The target is a Streptomyces killer toxin-like beta/gamma crystallin domain-containing protein.

Target sequence: MNLTRKLAAGAIAAGLTTVGVLAATPASATVVNSTCNLSSVVTVHYGSPTDHTYCYVWDGGPANEGWMNIQGSTRVCSNSYTGWVRGTSGTTYPFSRNWCTATQGETLNLIHFTGN

Starting antibody Fv, with heavy chain (HC) and light chain (LC) each numbered sequentially: VH: EVQLLESGGGLVQPGGSLRLSCAASGFTFSDYHMSWVRQAPGKGLEWVSSINRDSDFIYYADSVKGRFTISRDNSKNTLYLQMNSLRAEDTAVYYCARIAGWSEDDDPFIDVWGQGTTVTVSS VL: QAVLTQPASLSASPGASASLTCTLRSGLNVGFYWIYWYQQKPGSPPQYLLRYNSDSIKQQGSGVPSRFSGSKDASANAGILLISGLQSEDEADYYCMIYHKNAYVFGGGTKLTVL

A model of the two together, with the target as the first chain:
């Protein structure tokens, strides 16, 4: 399950949930799945008893969101990024520098970065 | 020694306001999330509000949303609770609380409590 | 519906054991929660006792005697605080707590009497 880049600026829903402005350049792809051994990374943990991870980075650009579909999530951790992940319940779970937030088994569907 | 010392409680009429303070010492205040928890006379513990280290994430119990404002001043090692539109059911001892559990293996939890300050809302 | 339910009171004799339960409401799974325990004596603030996730993932609070321990009963959807070798100073109110949807949710508390 891989992160999908989301275009935010100028999007308008009219019978479709987004209508858009699509102004992204190729050099501005901004939220991607990554390896986990980075100094700036968000790590989403899932599964029990075996711990599994997906890791995400953001380059600070205007496209600051990405899709996910992580079932049985246990926590989201960040070493430097600020933002949140969203569960299918609509609950947002924050991440910030050197901090983890428990996600209590919820399926996560979105990551949103606010700072780095 | 880690210490949390609350002040600012007192007697207030319904609809009134109070500002509680919590002076922290013995630890690096700016490294910890903080919380307020209250206990009505003869009743159990009720979480009121929490705030992260940089004040980016602030949460309130539904019973106080829109009336109470949590804040902190990391340069003064002080946590605050501004309480407006006070009601009789806000009568309680208010505890300042430190939040730990900031590693990959932990959920956030309250590890240190202050001595409490009493708020009485009565006409 | 209360998120956490604790019995209001429990009595046990000195030297015996007490098993204090903290039941999560239907729809929550105790397996996804750390269960935190606090002790409160009259006129004093609560004190952190311990936390439990599994037998390999748990932590005793500083200075808390080893006769206090945590566990879970998955079939009852409950966290458990076991106090063995009860002493008179164990007479107190005991609260469980979970972190749930960015809130710190307490149970109603159990008054433990040691007679």
């Amino acid at each position: 399950m891989n992160l999908t880049r989301k275009l935010a600026a100028g999007a308008i829903a009219a019978g479709l949930t987004t209508v858009g402005v699509l102004a992204a350049t190729p050099a501005s792809a901004t939220v991607v799945n990554s390896t986990c051994n980075l100094s700036s990374v968000v790590t989403v943990h899932y599964g029990s008893p075996t711990d599994h991870t997906y890791c995400y980075v953001w380059d600070g650009g205007p496209a600051n969101e990405g899709w996910m579909n992580i079932q049985g999530s246990t926590r989201v951790c960040s070493n430097s990024y600020t933002g949140w992940v969203r569960g299918t319940s609509g609950t947002t779970y924050p991440f910030s520098r050197n901090w983890c937030t428990a996600t209590q088994g919820e399926t996560l569907n979105l990551i949103h970065f606010t700072g780095n | 020694e880690v210490q949390l010392l609350e002040s600012g409680g007192g007697l207030v009429q319904p609809g009134g306001s109070l500002r509680l303070s919590c002076a922290a010492s013995g630890f690096t205040f700016s490294d910890y999330h903080m919380s307020w928890v209250r206990q009505a006379p003869g009743k159990g513990l009720e979480w009121v509000s929490s705030i992260n280290r940089d004040s980016d994430f602030i949460y309130y119990a539904d019973s106080v949303k829109g009336r109470f404002t949590i804040s902190r001043d990391n340069s003064k090692n002080t946590l605050y609770l501004q309480m407006n539109s006070l009601r009789a059911e806000d009568t309680a001892v208010y505890y300042c609380a430190r939040i730990a559990g900031w590693s990959e293996d932990d959920d956030p939890f309250i590890d240190v409590w202050g001595q409490g300050t009493t708020v009485t809302v009565s006409s | 519906q209360a998120v956490l339910t604790q019995p209001a009171s429990l009595s046990a004799s000195p030297g015996a054991s007490a098993s204090l339960t903290c039941t999560l409401r239907s729809g929550l799974n105790v397996g996804f929660y750390w269960i935190y325990w606090y002790q409160q004596k009259p006129g004093s603030p609560p004190q952190y006792l311990l936390r439990y996730n599994s037998d390999s993932i748990k932590q005793q609070g500083s200075g808390v005697p080893s006769r206090f321990s945590g566990s879970k009963d998955a079939s009852a959807n409950a966290g458990i605080l076991l106090i063995s070798g009860l002493q008179s100073e164990d007479e107190a109110d005991y609260y469980c707590m979970i972190y749930h949807k960015n809130a710190y949710v307490f149970g109603g508390g159990t008054k433990l009497t040691v007679l």

All structures and outcomes here are computed predictions, not experimental measurements.

## LC K101F

What effect does LC K101F have on affinity for the target?

Predicted affinity decreases sharply. In the starting design, this CDR-L3 lysine rests against target T91 and makes a backbone hydrogen bond to target Q104. Phenylalanine yields no reliable pose, so a rigid, uncharged ring may be a poor substitute for the flexible, charged chain. The starting design remains the current lead.

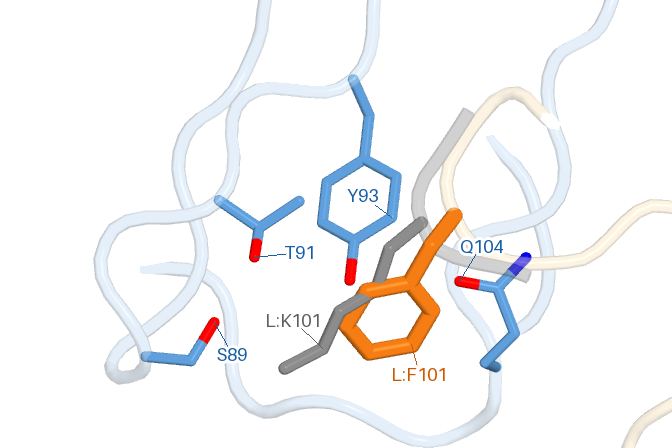
LC K101F, with the old side chain in gray, the new one in orange, and target S89, T91, Y93 and Q104 in blue. Only one of the repeated predictions is pictured each time, with dashes for its possible hydrogen bonds; some don't hold up in repeat predictions, and the text doesn't count them.

## LC F32Q

Is it true that LC F32Q would leave binding unaffected?

No, binding is predicted to drop. This CDR-L1 phenylalanine lies against target loop residues Q104 and G105, and the glutamine candidate cannot be placed with confidence. The loop probably favors a broad ring over a flexible amide.

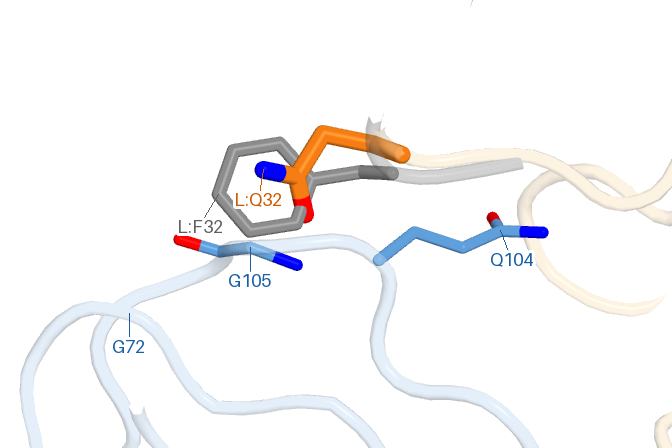
LC F32Q with target G72, Q104 and G105.

## HC N52F

Is HC N52F bad news for binding?

No, it is predicted to be good news. The CDR-H2 asparagine only grazes target S96, whereas phenylalanine packs against target P94 and W99. Proline and tryptophan rings are good partners for an aromatic side chain, so burying this nonpolar surface likely explains the gain. This candidate becomes the current lead.

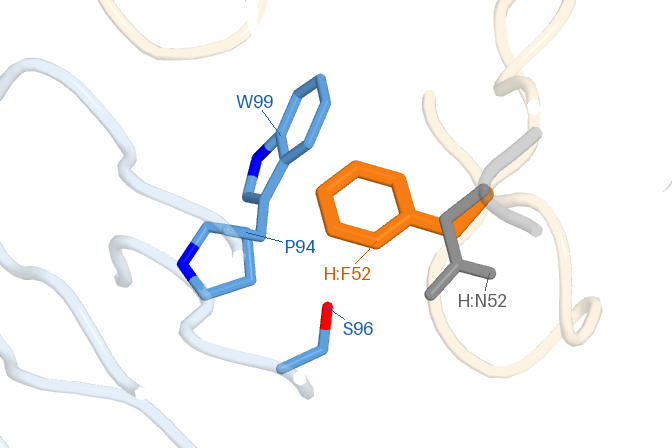
HC N52F with target P94, S96 and W99.

## LC K101Y

Will LC K101Y let the binder engage the target more strongly?

No, far less strongly, according to the prediction. Lysine contacts target T91 and Q104, but tyrosine, like phenylalanine, leaves no dependable pose. An added hydroxyl brings no rescue, which points to ring bulk or lost charge as the problem.

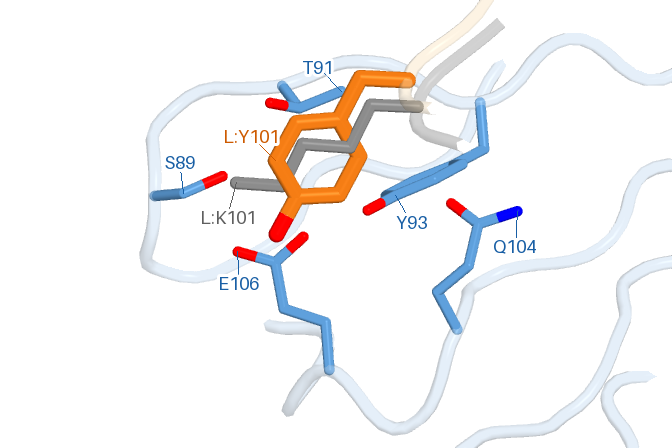
LC K101Y with target S89, T91, Y93, Q104 and E106.

## HC D54R

Would you expect HC D54R to help the binder engage the target?

No, it is expected to hinder engagement severely. The CDR-H2 aspartate forms a salt bridge with target R97. Arginine would turn that attraction into repulsion, a plausible cause, although there is no trustworthy pose to confirm it.

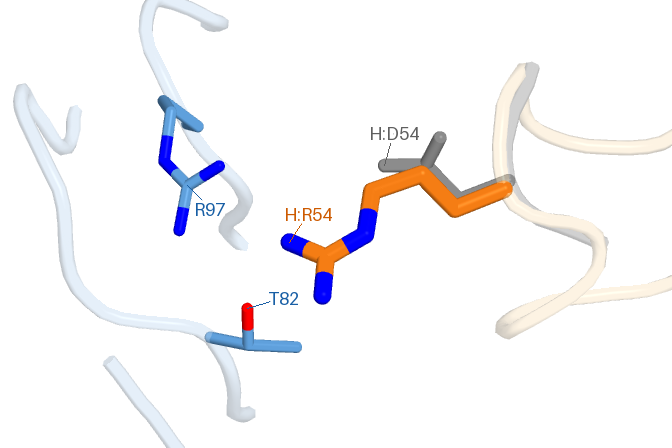
HC D54R with target T82 and R97.

## HC D54Y

Is the HC D54Y candidate a stronger binder than the current lead?

No, it is predicted to be weaker. The salt bridge to target R97 disappears, and tyrosine finds no lasting contact. HC R53 also stops packing against target R97, and LC K101 loses its backbone hydrogen bond to target Q104. The penalty is smaller than with arginine, suggesting that removing the negative charge hurts and reversing it hurts more.

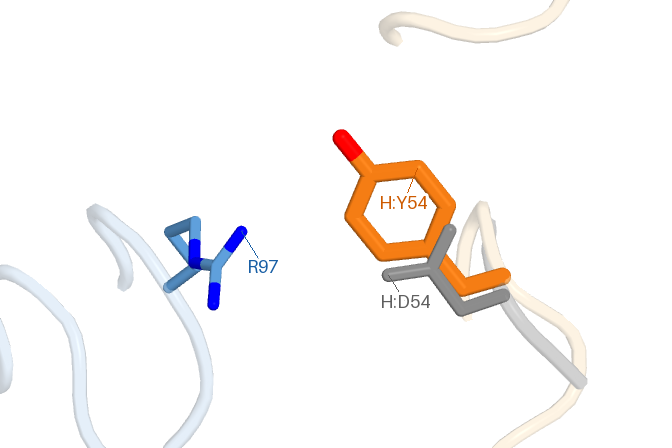
HC D54Y with target R97.

## HC R53E

How does HC R53E affect affinity?

Computed affinity decreases greatly. HC R53 leans on target R97 and hydrogen-bonds to its backbone, despite their like charges. Glutamate looks complementary, yet gives no credible pose. It cannot donate a hydrogen bond as arginine does, and it adds negative charge beside HC D54; either could outweigh the attraction.

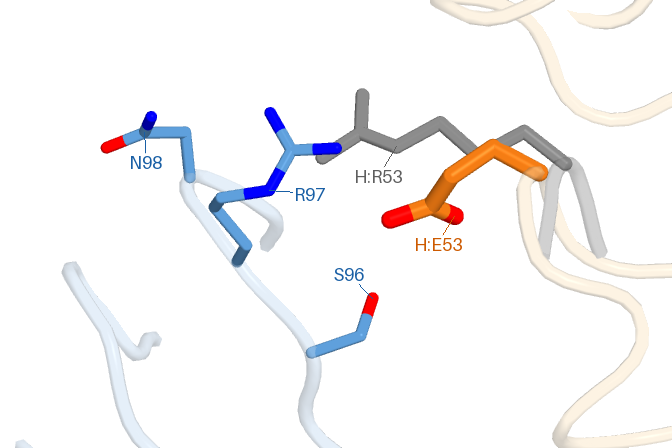
HC R53E with target S96, R97 and N98.

## HC E104D

Is it true that HC E104D would leave binding unaffected?

Yes, predicted binding is essentially unaffected. The CDR-H3 glutamate makes a backbone hydrogen bond to target R75 and packs against target C100. The shorter aspartate holds no consistent contact, and the bond from LC K101 to target Q104 also goes. These losses do not explain the even outcome. The current lead keeps glutamate.

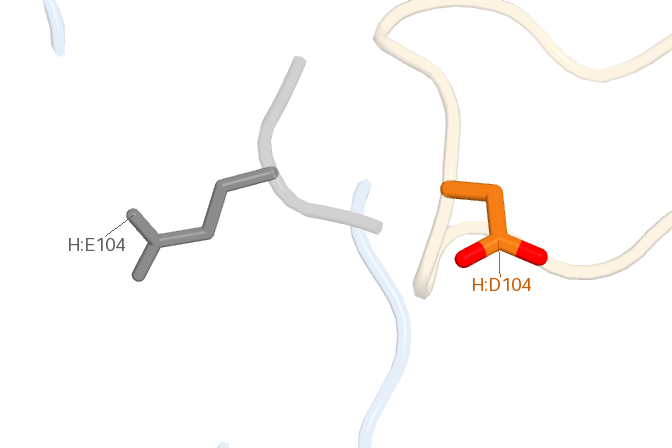
HC E104D, with the old binder laid onto the new pose and no target residue close enough to draw.

## LC K101T

Does LC K101T spell bad news for binding?

Yes, the prediction is bad news, though milder than for the aromatic swaps. Threonine retains both the packing against target T91 and the backbone hydrogen bond to target Q104, so contacts do not account for the drop. Taken together, the swaps here suggest that lysine's charge or reach helps, and that rings carry an extra cost.

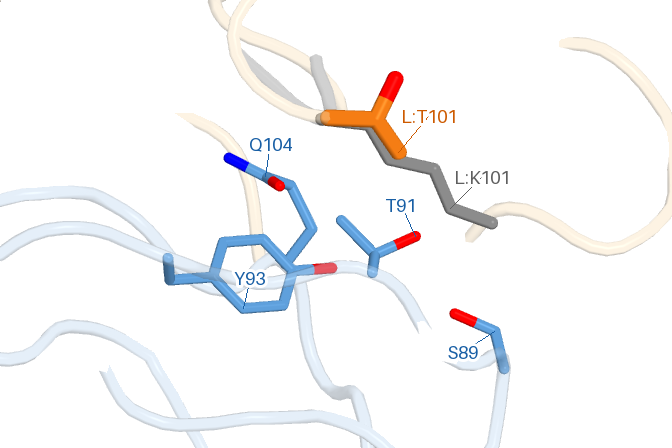
LC K101T with target S89, T91, Y93 and Q104.

## LC Y33F

Will LC Y33F let the binder engage the target more strongly?

No, about as strongly in the prediction. Either ring at this CDR-L1 position sits against target Q104, so the hydroxyl appears dispensable. LC K101 loses its backbone hydrogen bond to that same residue without evident cost. The current lead keeps tyrosine.

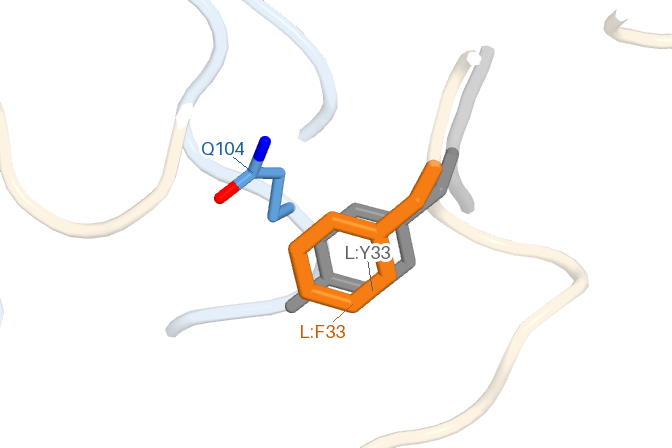
LC Y33F with target Q104.

## HC R53Q

Would you expect HC R53Q to help the binder engage the target?

No, modelled engagement seems unaffected. Glutamine preserves the packing against target R97 and the hydrogen bond to its backbone, without the like charge. HC S30 gains a backbone hydrogen bond and HC D31 a salt bridge to target R97, while LC F32 loses contact with target T74.

Since glutamine is tolerated and glutamate is not, this position may need a hydrogen-bond donor, or simply no negative charge. Arginine stays in the current lead.

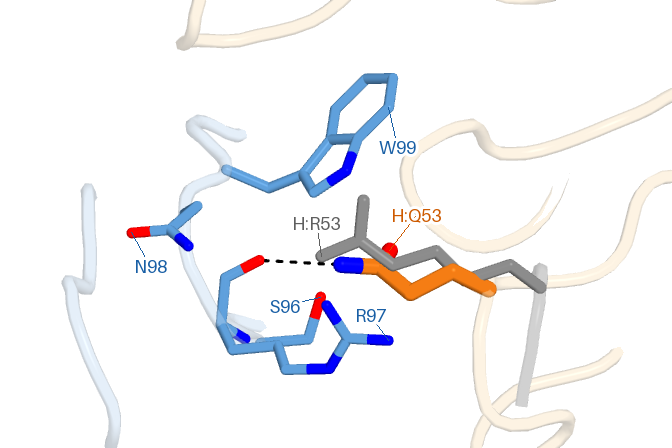
HC R53Q with target S96, R97, N98 and W99.

## LC H100V

Is the LC H100V candidate a stronger binder than the current lead?

No, it is computed to be weaker. Histidine and valine both merely brush target Q104, so direct contacts offer no explanation. Histidine may help shape CDR-L3, whose neighboring residues meet the target.

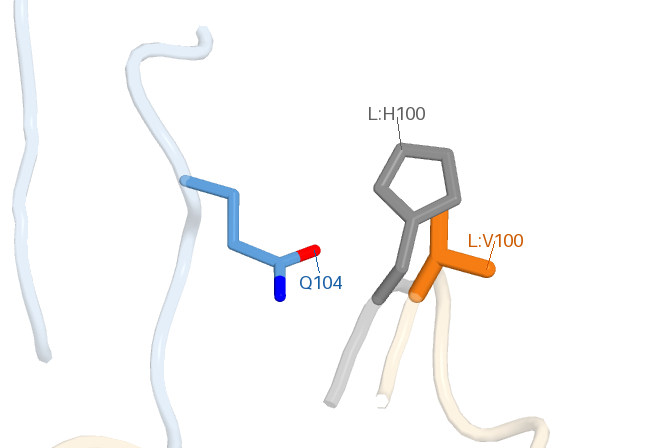
LC H100V with target Q104.

## HC F52M

What does HC F52M do to affinity?

Predicted affinity decreases. Methionine still reaches target P94 and W99. Elsewhere, HC F57 trades target T82 for W84, and HC D107 picks up target A102. With phenylalanine ahead of both asparagine and methionine, a flat, rigid ring seems to fit this patch better than a small polar or flexible nonpolar side chain.

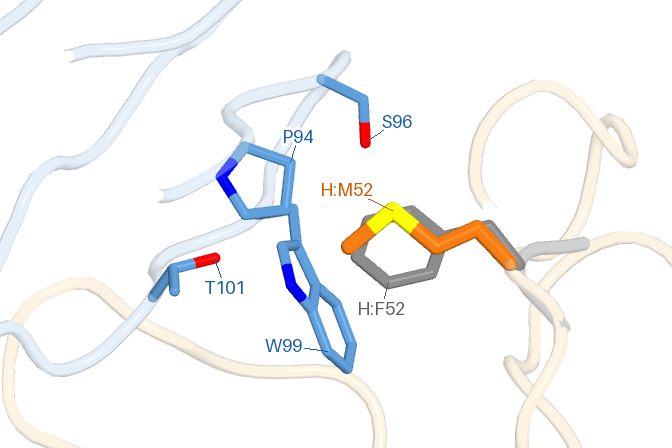
HC F52M with target P94, S96, W99 and T101.

## HC P108G

Is it true that HC P108G would leave binding unaffected?

No, binding is predicted to rise. The CDR-H3 proline presses against target W99, which glycine hardly reaches. HC W102 also loses its packing against target W99, while HC D107 gains contact with target A102. Contacts alone do not explain the improvement, but removing proline's backbone constraint may let the loop settle more favorably. The swap joins HC N52F in the current lead.

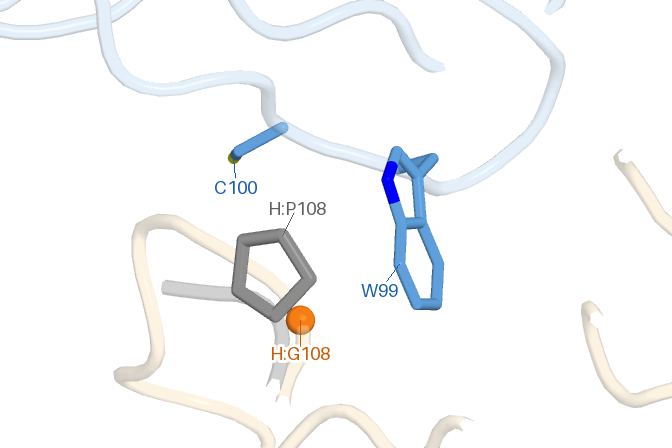
HC P108G with target W99 and C100.

## HC F57V

Would HC F57V be bad news for binding?

Yes, it is predicted to be very bad news. This CDR-H2 phenylalanine covers target T82, G83 and P94, and the valine candidate has no convincing pose. A short, branched side chain probably cannot span that strand surface.

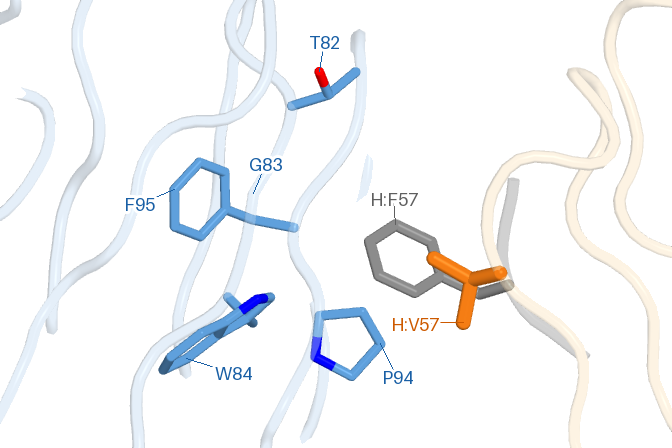
HC F57V with target T82, G83, W84, P94 and F95.

## HC D106G

Will HC D106G let the binder engage the target more strongly?

Yes, more strongly, as modelled. Aspartate only skims target C100, T101 and A102, and glycine just skims C100, so no new contact accounts for the gain. Glycine may free the backbone, or relieve crowded negative charge in this acidic stretch of CDR-H3. The swap is carried into the current lead.

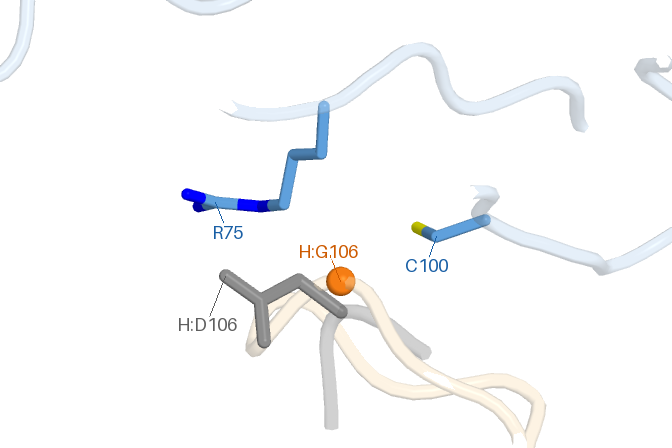
HC D106G with target R75 and C100.

## HC F57L

Would you expect HC F57L to help the binder engage the target?

No, it is expected to hinder engagement badly. Phenylalanine rests on target T82 and P94 in the current lead, whereas leucine gives no reliable placement. Leucine is longer than valine yet also fares far worse, suggesting that this site needs the ring's shape as well as its hydrophobicity.

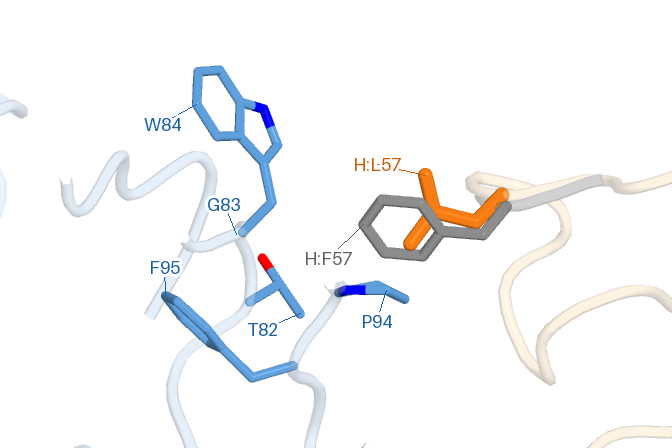
HC F57L with target T82, G83, W84, P94 and F95.

## What the predictions favor

The best design combines HC N52F, P108G and D106G. It is predicted to bind far better than the start, with moderate confidence in the modelled interface.

Final sequence: VH: EVQLLESGGGLVQPGGSLRLSCAASGFTFSDYHMSWVRQAPGKGLEWVSSIFRDSDFIYYADSVKGRFTISRDNSKNTLYLQMNSLRAEDTAVYYCARIAGWSEDGDGFIDVWGQGTTVTVSS VL: QAVLTQPASLSASPGASASLTCTLRSGLNVGFYWIYWYQQKPGSPPQYLLRYNSDSIKQQGSGVPSRFSGSKDASANAGILLISGLQSEDEADYYCMIYHKNAYVFGGGTKLTVL

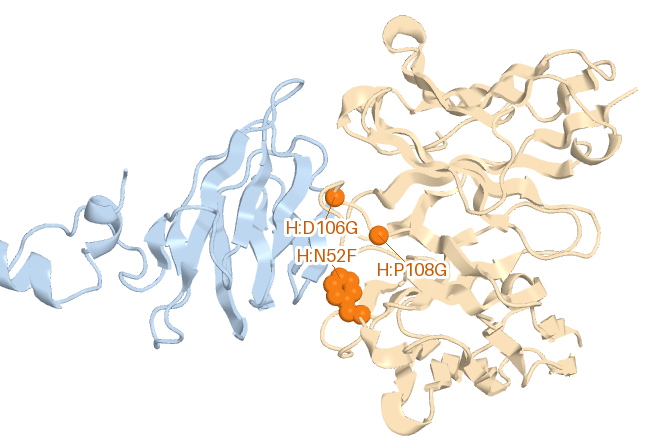
The final complex, with the target in pale blue, the binder in pale orange, and side chains that differ from the start as orange spheres.

The predictions favor aromatic rings around target P94 and W99. Phenylalanine at HC 52 meets both, and phenylalanine at HC 57 spans target T82 and P94; the nonaromatic alternatives tried all fare worse. HC H33, I99 and W102 also pack against target W99 in the final design, though no swap tests them.

At target R97, they favor a negative charge at HC 54 beside a hydrogen-bond donor, arginine or glutamine, at HC 53. In CDR-H3, glycine is preferred at HC 106 and 108 despite making little contact, while HC 104 accepts either acidic residue.

Around target Q104 and G105, they favor phenylalanine at LC 32 and either tyrosine or phenylalanine at LC 33. LC Y99 and N102, both untested, add hydrogen bonds involving the backbone at target Q104 and T92, respectively. LC H100 and K101 are worth keeping, although neither is among the final design's steady contacts.

The swaps to avoid most are those with the largest predicted losses: charge reversal at HC 53 or 54, a branched aliphatic side chain at HC 57, and an aromatic ring at LC 101.